Client: How can a nanobody grip a site that mixes charged side chains with greasy ones? The target is a bacterial ArsR-family transcriptional regulator.

Target: MIIDHREATLARQCGHPCLEQVRLGDVLAALSDPVRLSIMCALSDGEERAWGDFCEPVAKSTLSHHMKVLREAGLIVTRHEGTRCFVRRRDEVDEIYPDLVSTVLSLAHRERNAKEGA

Starting nanobody: QVQLVETGGGLVQAGGSLRLSCAASGSITNNYAMGWFRQAPGKEREFVATILLGLDKTYYADSVKGRFTISRDNGKNMVYLQMHSLKPEDTAIYYCAAGRFGSARRPGRIDYWGQGTQVTVSS

Here is the predicted structure of the unmutated complex.
């Protein structure tokens, strides 16, 4: 595992754990919620998204809660630019837990499809 | 070990269409994205399109949205790039690529590359 200067700087920013402090239990707990799974799916191409681009059927305060949980688990990176907030998947977690996030998302997708496509 | 083999490149007139195919030999799990990058002379390799295999989600570079469509065969390691309304600026070597979710848009994070196939769009 390699921690670059960007990751060290990020860990000192509010609410982003350093990669060495990312814990499996926190990651799994963060991924146990349908809204958070949907957010992670939307971020799965690695592209940064504006916060307002998420079409979740939840209130803004609830969306902020979900983002906080994901950020504190180490799964996303948030960035502010003026009054706008942006979010991306934190790819560096994949170096700690190879295939964990993608496997959970793929299994959740398969489970949802089995219920919908009889 | 995975090998990616592209086919379908060639010369086409502007406004024309072309279909690229990529066959993967070996095991690619549903944790992977398969997709396409391209490199024009004197430029860096750039993302074109990808499909996240386990999610069946597709993503496109802004420059190709509405003109290109990525698809896959069900249960097979075959990915296609259907290109319509081709422009001279689409001229490039097109590479099939396989990488993990979250990294599929970044060339430095791609695990497997094809040899590339030339697409030339004449005006």
């Amino acid at each position: 595992m390699i921690i670059d200067h960007r990751e060290a700087t990020l860990a000192r920013q509010c609410g982003h754990p350093c990669l060495e402090q990312v814990r499996l239990g926190d990651v799994l707990a963060a991924l146990s919620d349908p809204v958070r799974l949907s957010i992670m799916c939307a971020l799965s191409d690695g592209e940064e998204r504006a916060w307002g681009d998420f079409c979740e059927p939840v209130a803004k305060s609830t969306l902020s809660h979900h983002m906080k949980v994901l950020r504190e688990a180490g799964l996303i990176v948030t960035r502010h630019e003026g009054t706008r907030c942006f979010v991306r998947r934190r790819d560096e977690v994949d170096e700690i837990y190879p295939d964990l996030v993608s496997t959970v998302l793929s299994l959740a997708h398969r489970e949802r499809n089995a219920k919908e496509g009889a | 070990q995975v090998q990616l083999v592209e086919t379908g490149g060639g010369l086409v007139q502007a406004g024309g269409s072309l279909r690229l195919s990529c066959a993967a030999s070996g095991s690619i799990t549903n944790n992977y994205a398969m997709g396409w990058f391209r490199q024009a002379p004197g430029k860096e390799r750039e993302f074109v399109a990808t499909i996240l295999l386990g999610l069946d989600k597709t993503y496109y570079a802004d420059s190709v949205k509405g003109r290109f469509t990525i698809s896959r065969d069900n249960g097979k390691n075959m990915v296609y790039l259907q290109m319509h309304s081709l422009k001279p600026e689409d001229t490039a070597i097109y590479y099939c690529a396989a990488g993990r979710f979250g990294s599929a848009r970044r060339p430095g994070r791609i695990d497997y590359w094809g040899q590339g196939t030339q697409v030339t769009v004449s005006s």

Consultant: It has to pair the charges while covering the nonpolar surface. No binder here has been made or assayed, so structures and outcomes alike are computed. Numbering is sequential along each chain, and every mutation is in the binder.

Client: The first step is p.Leu55Ile/p.Arg106Tyr. In CDR2, Leu55 rests on target Cys41, Leu105 and His109, with a backbone hydrogen bond to His109. In CDR3, Arg106 forms a salt bridge with target Asp91.

Consultant: The pair is predicted to bind far worse, and no reliable pose emerges. Losing the positive charge may matter, but the two mutations cannot be separated.

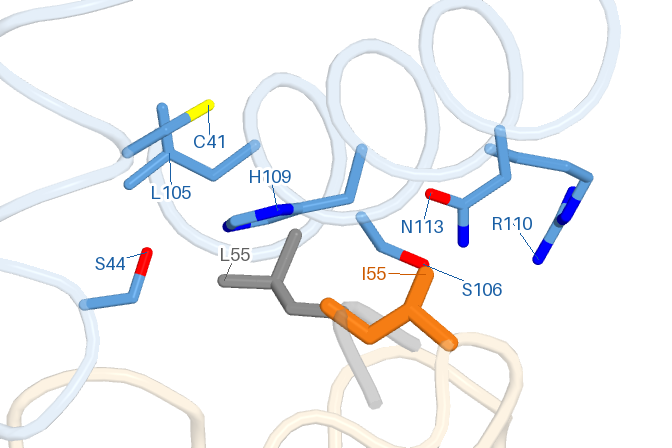
Position 55 with p.Leu55Ile near target Cys41, Leu105 and His109; close-ups show old side chains gray, new ones orange and target residues blue. Only one of the repeated predictions is pictured each time, with dashes for its possible hydrogen bonds; the text goes by what most predictions agree on, which may be fewer bonds.

Client: What about p.Arg105Asn? This CDR3 arginine lies against target Asp45 and Glu47 and forms salt bridges with both.

Consultant: Computed binding goes down, and the binder's placement becomes uncertain. Short, neutral asparagine probably cannot replace a long cation at this acidic loop.

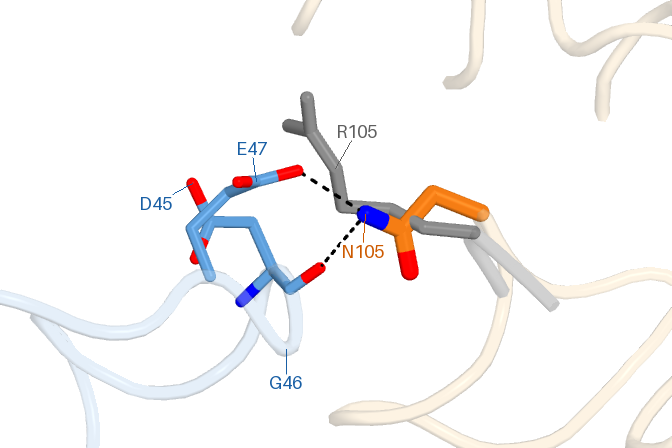
The p.Arg105Asn mutation beside target Asp45, Gly46 and Glu47.

Client: And p.Leu55Val, shortening the leucine that meets target Cys41, Leu105 and His109?

Consultant: Predicted binding is about level, so the starting design remains the current lead. Valine touches target His109 and Arg110, while binder Leu52 moves from target Ser44 to His109. A shifted fit seems to compensate for the smaller side chain.

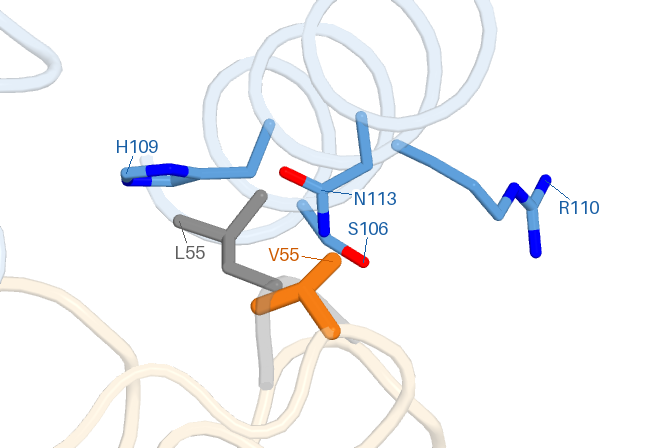
The p.Leu55Val mutation near target His109 and Arg110, with the old binder laid onto the new pose.

Client: Next is p.Gly102Leu/p.Arg109Trp in CDR3. Gly102 hydrogen-bonds to target Ser44, backbone to backbone, and Arg109 pairs with target Glu95.

Consultant: This comes out far behind in the prediction, without a dependable pose. Crowding a close backbone approach could be responsible, as could removing a salt bridge.

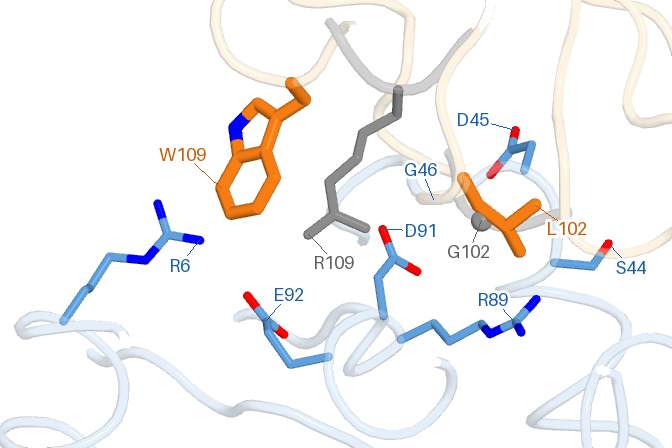
The p.Gly102Leu/p.Arg109Trp mutations with target Ser44, Arg89 and Asp91.

Client: What does p.Gly102Glu do alone, at that same contact with target Ser44?

Consultant: It is computed to be strongly unfavorable, and the complex is again poorly defined. Glutamate brings negative charge near target Asp45 and Asp91. It also shares added bulk with leucine, which suggests that this position needs glycine's small size or flexibility.

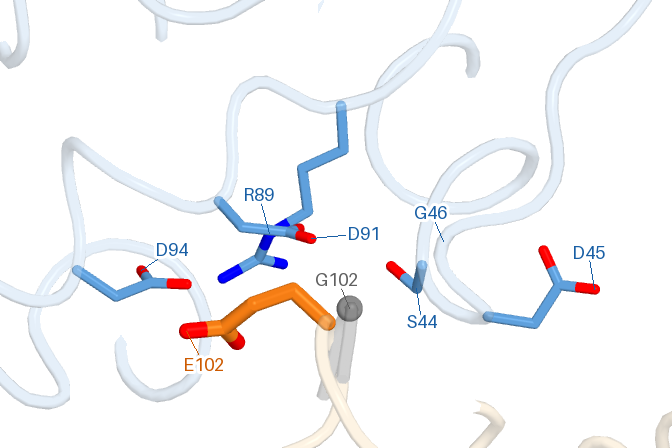
The p.Gly102Glu mutation near target Ser44, Asp45 and Asp91.

Client: In CDR2, consider p.Asp56Glu/p.Tyr59Arg. Asp56 only grazes target His109, and Tyr59 leans on target Asp45.

Consultant: Together they are expected to hurt badly, with no trustworthy arrangement to inspect. Arginine might seem suited to Asp45, but target Arg49 is also close and could repel it. Neither mutation is isolated.

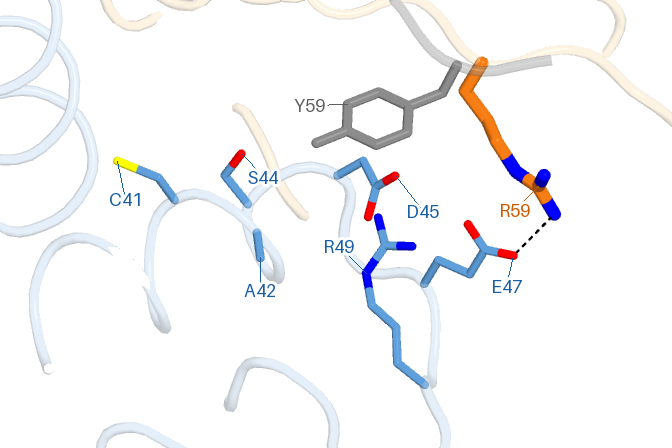
The p.Tyr59Arg mutation near target Asp45, Glu47 and Arg49.

Client: How does p.Phe101Trp fare? This CDR3 phenylalanine contacts target Ser102.

Consultant: It is predicted to bind better and becomes the current lead. Tryptophan keeps that contact and also reaches target Ser44 and Leu105. The larger ring probably covers more surface between the helices, outweighing a lost backbone hydrogen bond from binder Asn30 to target Ser106.

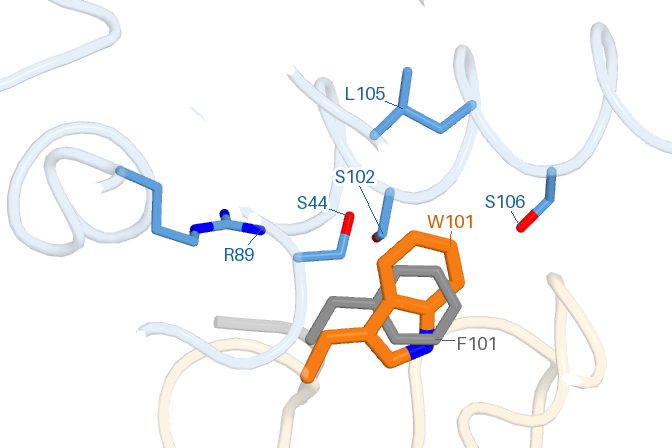
The p.Phe101Trp mutation among target Ser44, Ser102 and Leu105.

Client: With Trp101 carried forward, take p.Leu55Met/p.Tyr59Leu. Leu55 still meets target Cys41, Leu105 and His109, and Tyr59 meets target Asp45.

Consultant: The variant comes out behind in the prediction. Met55 keeps target Cys41 and His109 but loses Leu105 and the backbone hydrogen bond, while Leu59 touches target Asp45 and Glu47. The binder's Gly102 hydrogen bond and Arg105 salt bridge to target Asp45 also disappear, and binder Lys57 approaches the like charge of target Arg49. The cost may therefore be spread across the interface.

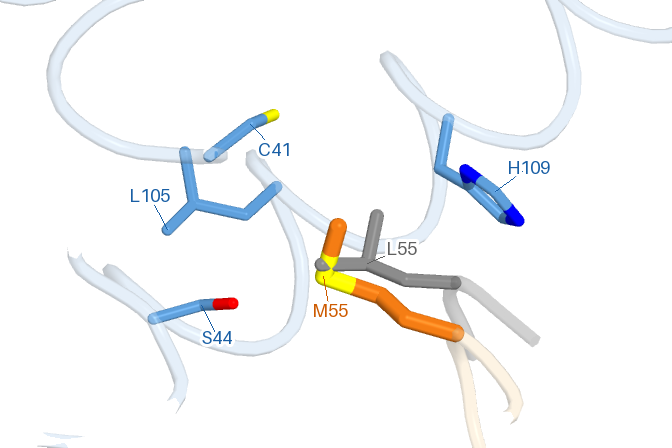
The p.Leu55Met mutation beside target Cys41, Leu105 and His109.

Client: And p.Leu52Thr/p.Arg100Lys? Leu52 in CDR2 sits against target Ser44, and Arg100 in CDR3 pairs with target Asp99.

Consultant: Computed binding drops sharply, and the pose is unresolved. Lysine keeps the charge but lacks arginine's broad hydrogen-bonding head, and threonine offers less nonpolar surface than leucine. Either could matter.

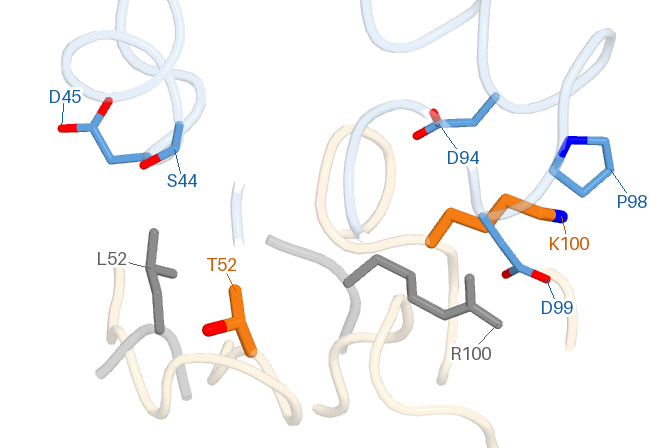
The p.Leu52Thr/p.Arg100Lys mutations with target Ser44, Asp45 and Asp99.

Client: What about p.Ser103Ala, at a CDR3 serine with no persistent target contact?

Consultant: The prediction is essentially unchanged, and the current lead stays. Alanine makes no lasting contact either, so the hydroxyl appears dispensable.

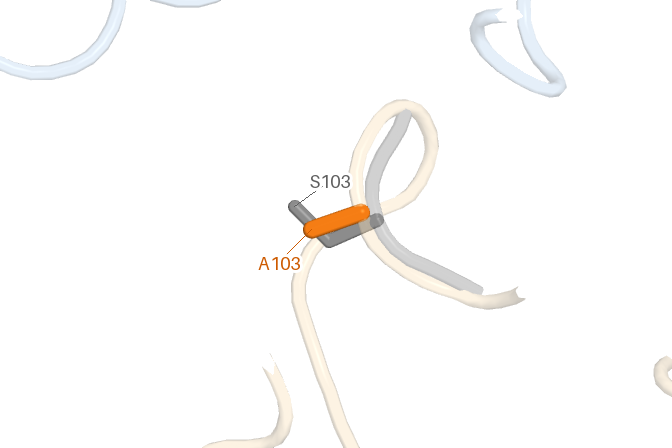
The p.Ser103Ala mutation, with no target residue close enough to draw.

Client: Now combine it as p.Ser103Ala/p.Ile110Met. Ile110, also in CDR3, likewise has no stable contact with the target.

Consultant: This comes out far ahead in the prediction, and both mutations join Trp101 in the current lead. Neither new side chain holds onto the target. Elsewhere, binder Ala104 gains contact with target Asp45 and binder Arg106 pairs with target Glu47, although Gly102 loses its backbone hydrogen bond.

Since Ala103 alone is neutral, Met110 or the combination is the likely cause. The loop may settle differently, but the contacts do not directly explain the gain.

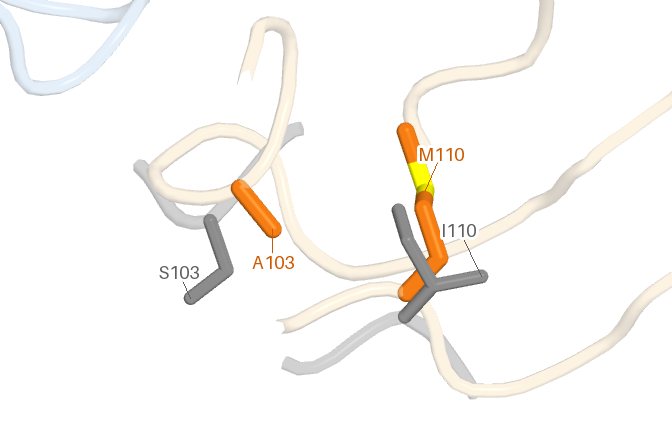
The p.Ser103Ala/p.Ile110Met mutations, with no target residue close enough to draw.

Client: Returning to Leu55 and its patch of target Cys41, Leu105 and His109, what does p.Leu55Lys do?

Consultant: It is expected to hurt severely, and the binder finds no well-defined position. Burying a charge against this largely nonpolar patch is probably costly, whereas the earlier valine keeps the position hydrophobic.

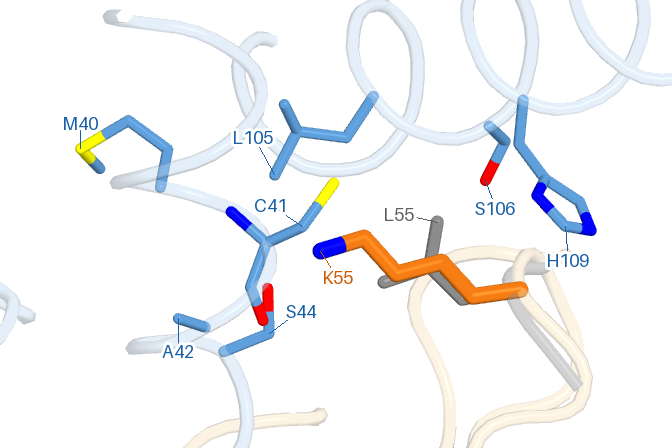
The p.Leu55Lys mutation near target Cys41, Leu105 and His109.

Client: And p.Arg106Gly, now that this arginine forms a salt bridge with target Glu47?

Consultant: Computed binding goes down steeply. Glycine makes no sustained contact, and binder Asn31 trades its hydrogen bond to target Thr103 for one to Asp99. The missing ion pair is a likely cause, though glycine may also loosen the loop.

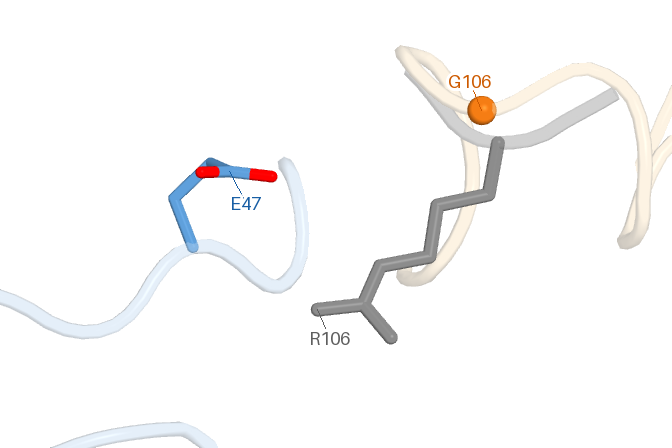
The p.Arg106Gly mutation beside target Glu47.

Client: Consider p.Asn31Tyr/p.Arg106Tyr. In CDR1, Asn31 touches target Asp99 and Ser102 and hydrogen-bonds to Ser102 and Thr103. Arg106 pairs with target Glu47.

Consultant: The pair is computed to be highly unfavorable. Tyr31 keeps the surface contacts but neither hydrogen bond. Tyr106 touches target Glu47 and hydrogen-bonds to it, which may be a poor substitute for a salt bridge. That fits the glycine result, though both mutations could contribute.

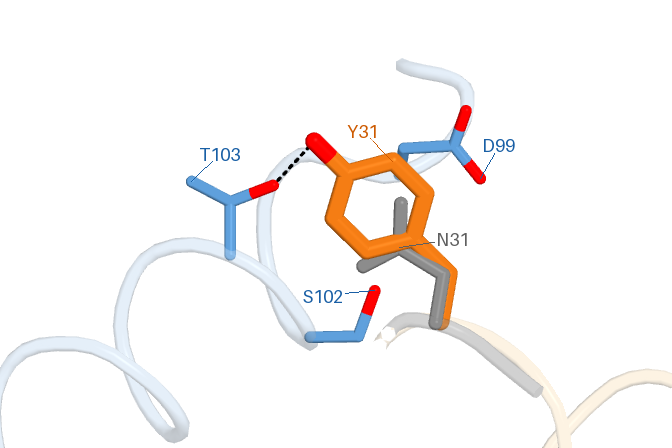
The p.Asn31Tyr mutation beside target Asp99, Ser102 and Thr103.

Client: What about p.Leu55Tyr/p.Tyr59Glu, replacing the leucine on target Cys41, Leu105 and His109 and the tyrosine on target Asp45?

Consultant: This variant is predicted to bind much worse and yields no convincing pose. Tyrosine may crowd the leucine's patch, and glutamate may be repelled by the acidic loop. Their shares are unknown.

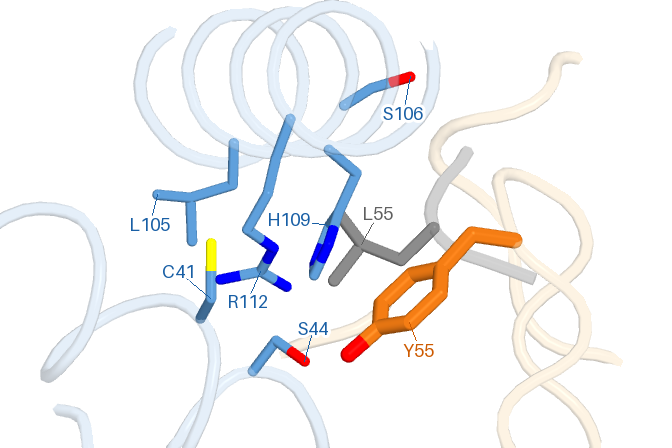
The p.Leu55Tyr mutation near target Cys41, Leu105 and His109.

Client: Which design is best overall?

Consultant: The one carrying p.Phe101Trp/p.Ser103Ala/p.Ile110Met. It is predicted to bind far better than the start, with moderate confidence in the modelled interface.

Final nanobody: QVQLVETGGGLVQAGGSLRLSCAASGSITNNYAMGWFRQAPGKEREFVATILLGLDKTYYADSVKGRFTISRDNGKNMVYLQMHSLKPEDTAIYYCAAGRWGAARRPGRMDYWGQGTQVTVSS

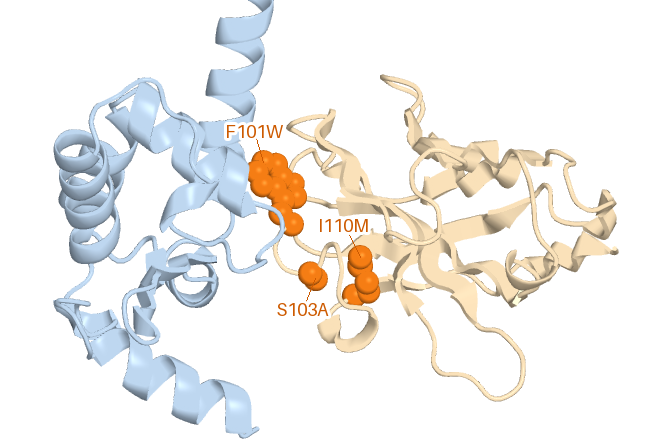
The final complex, with the target pale blue, the binder pale orange and side chains that differ from the start as orange spheres.

Client: So what does this target want from a binder?

Consultant: The predictions favor arginines facing its acidic residues. Binder Arg105 and Arg106 pair with target Asp45 and Glu47, and replacing either alone lowers computed binding. Binder Arg100 and Arg109 pair with target Asp99 and Asp91 in the final model, though neither is changed in isolation.

On the helices, the predictions favor a large aromatic at binder position 101, spanning target Ser44, Ser102 and Leu105, and a modest aliphatic side chain at 55, by target His109. Met110 with Ala103 seems to help indirectly. Paired mutations give weaker support for keeping binder Asn31 for its hydrogen bonds, and Leu52 and Tyr59 for their surface contacts.

The changes to avoid are a positive charge at binder position 55, bulk or negative charge at Gly102, and neutral replacements for the arginines that face the target's acidic loop.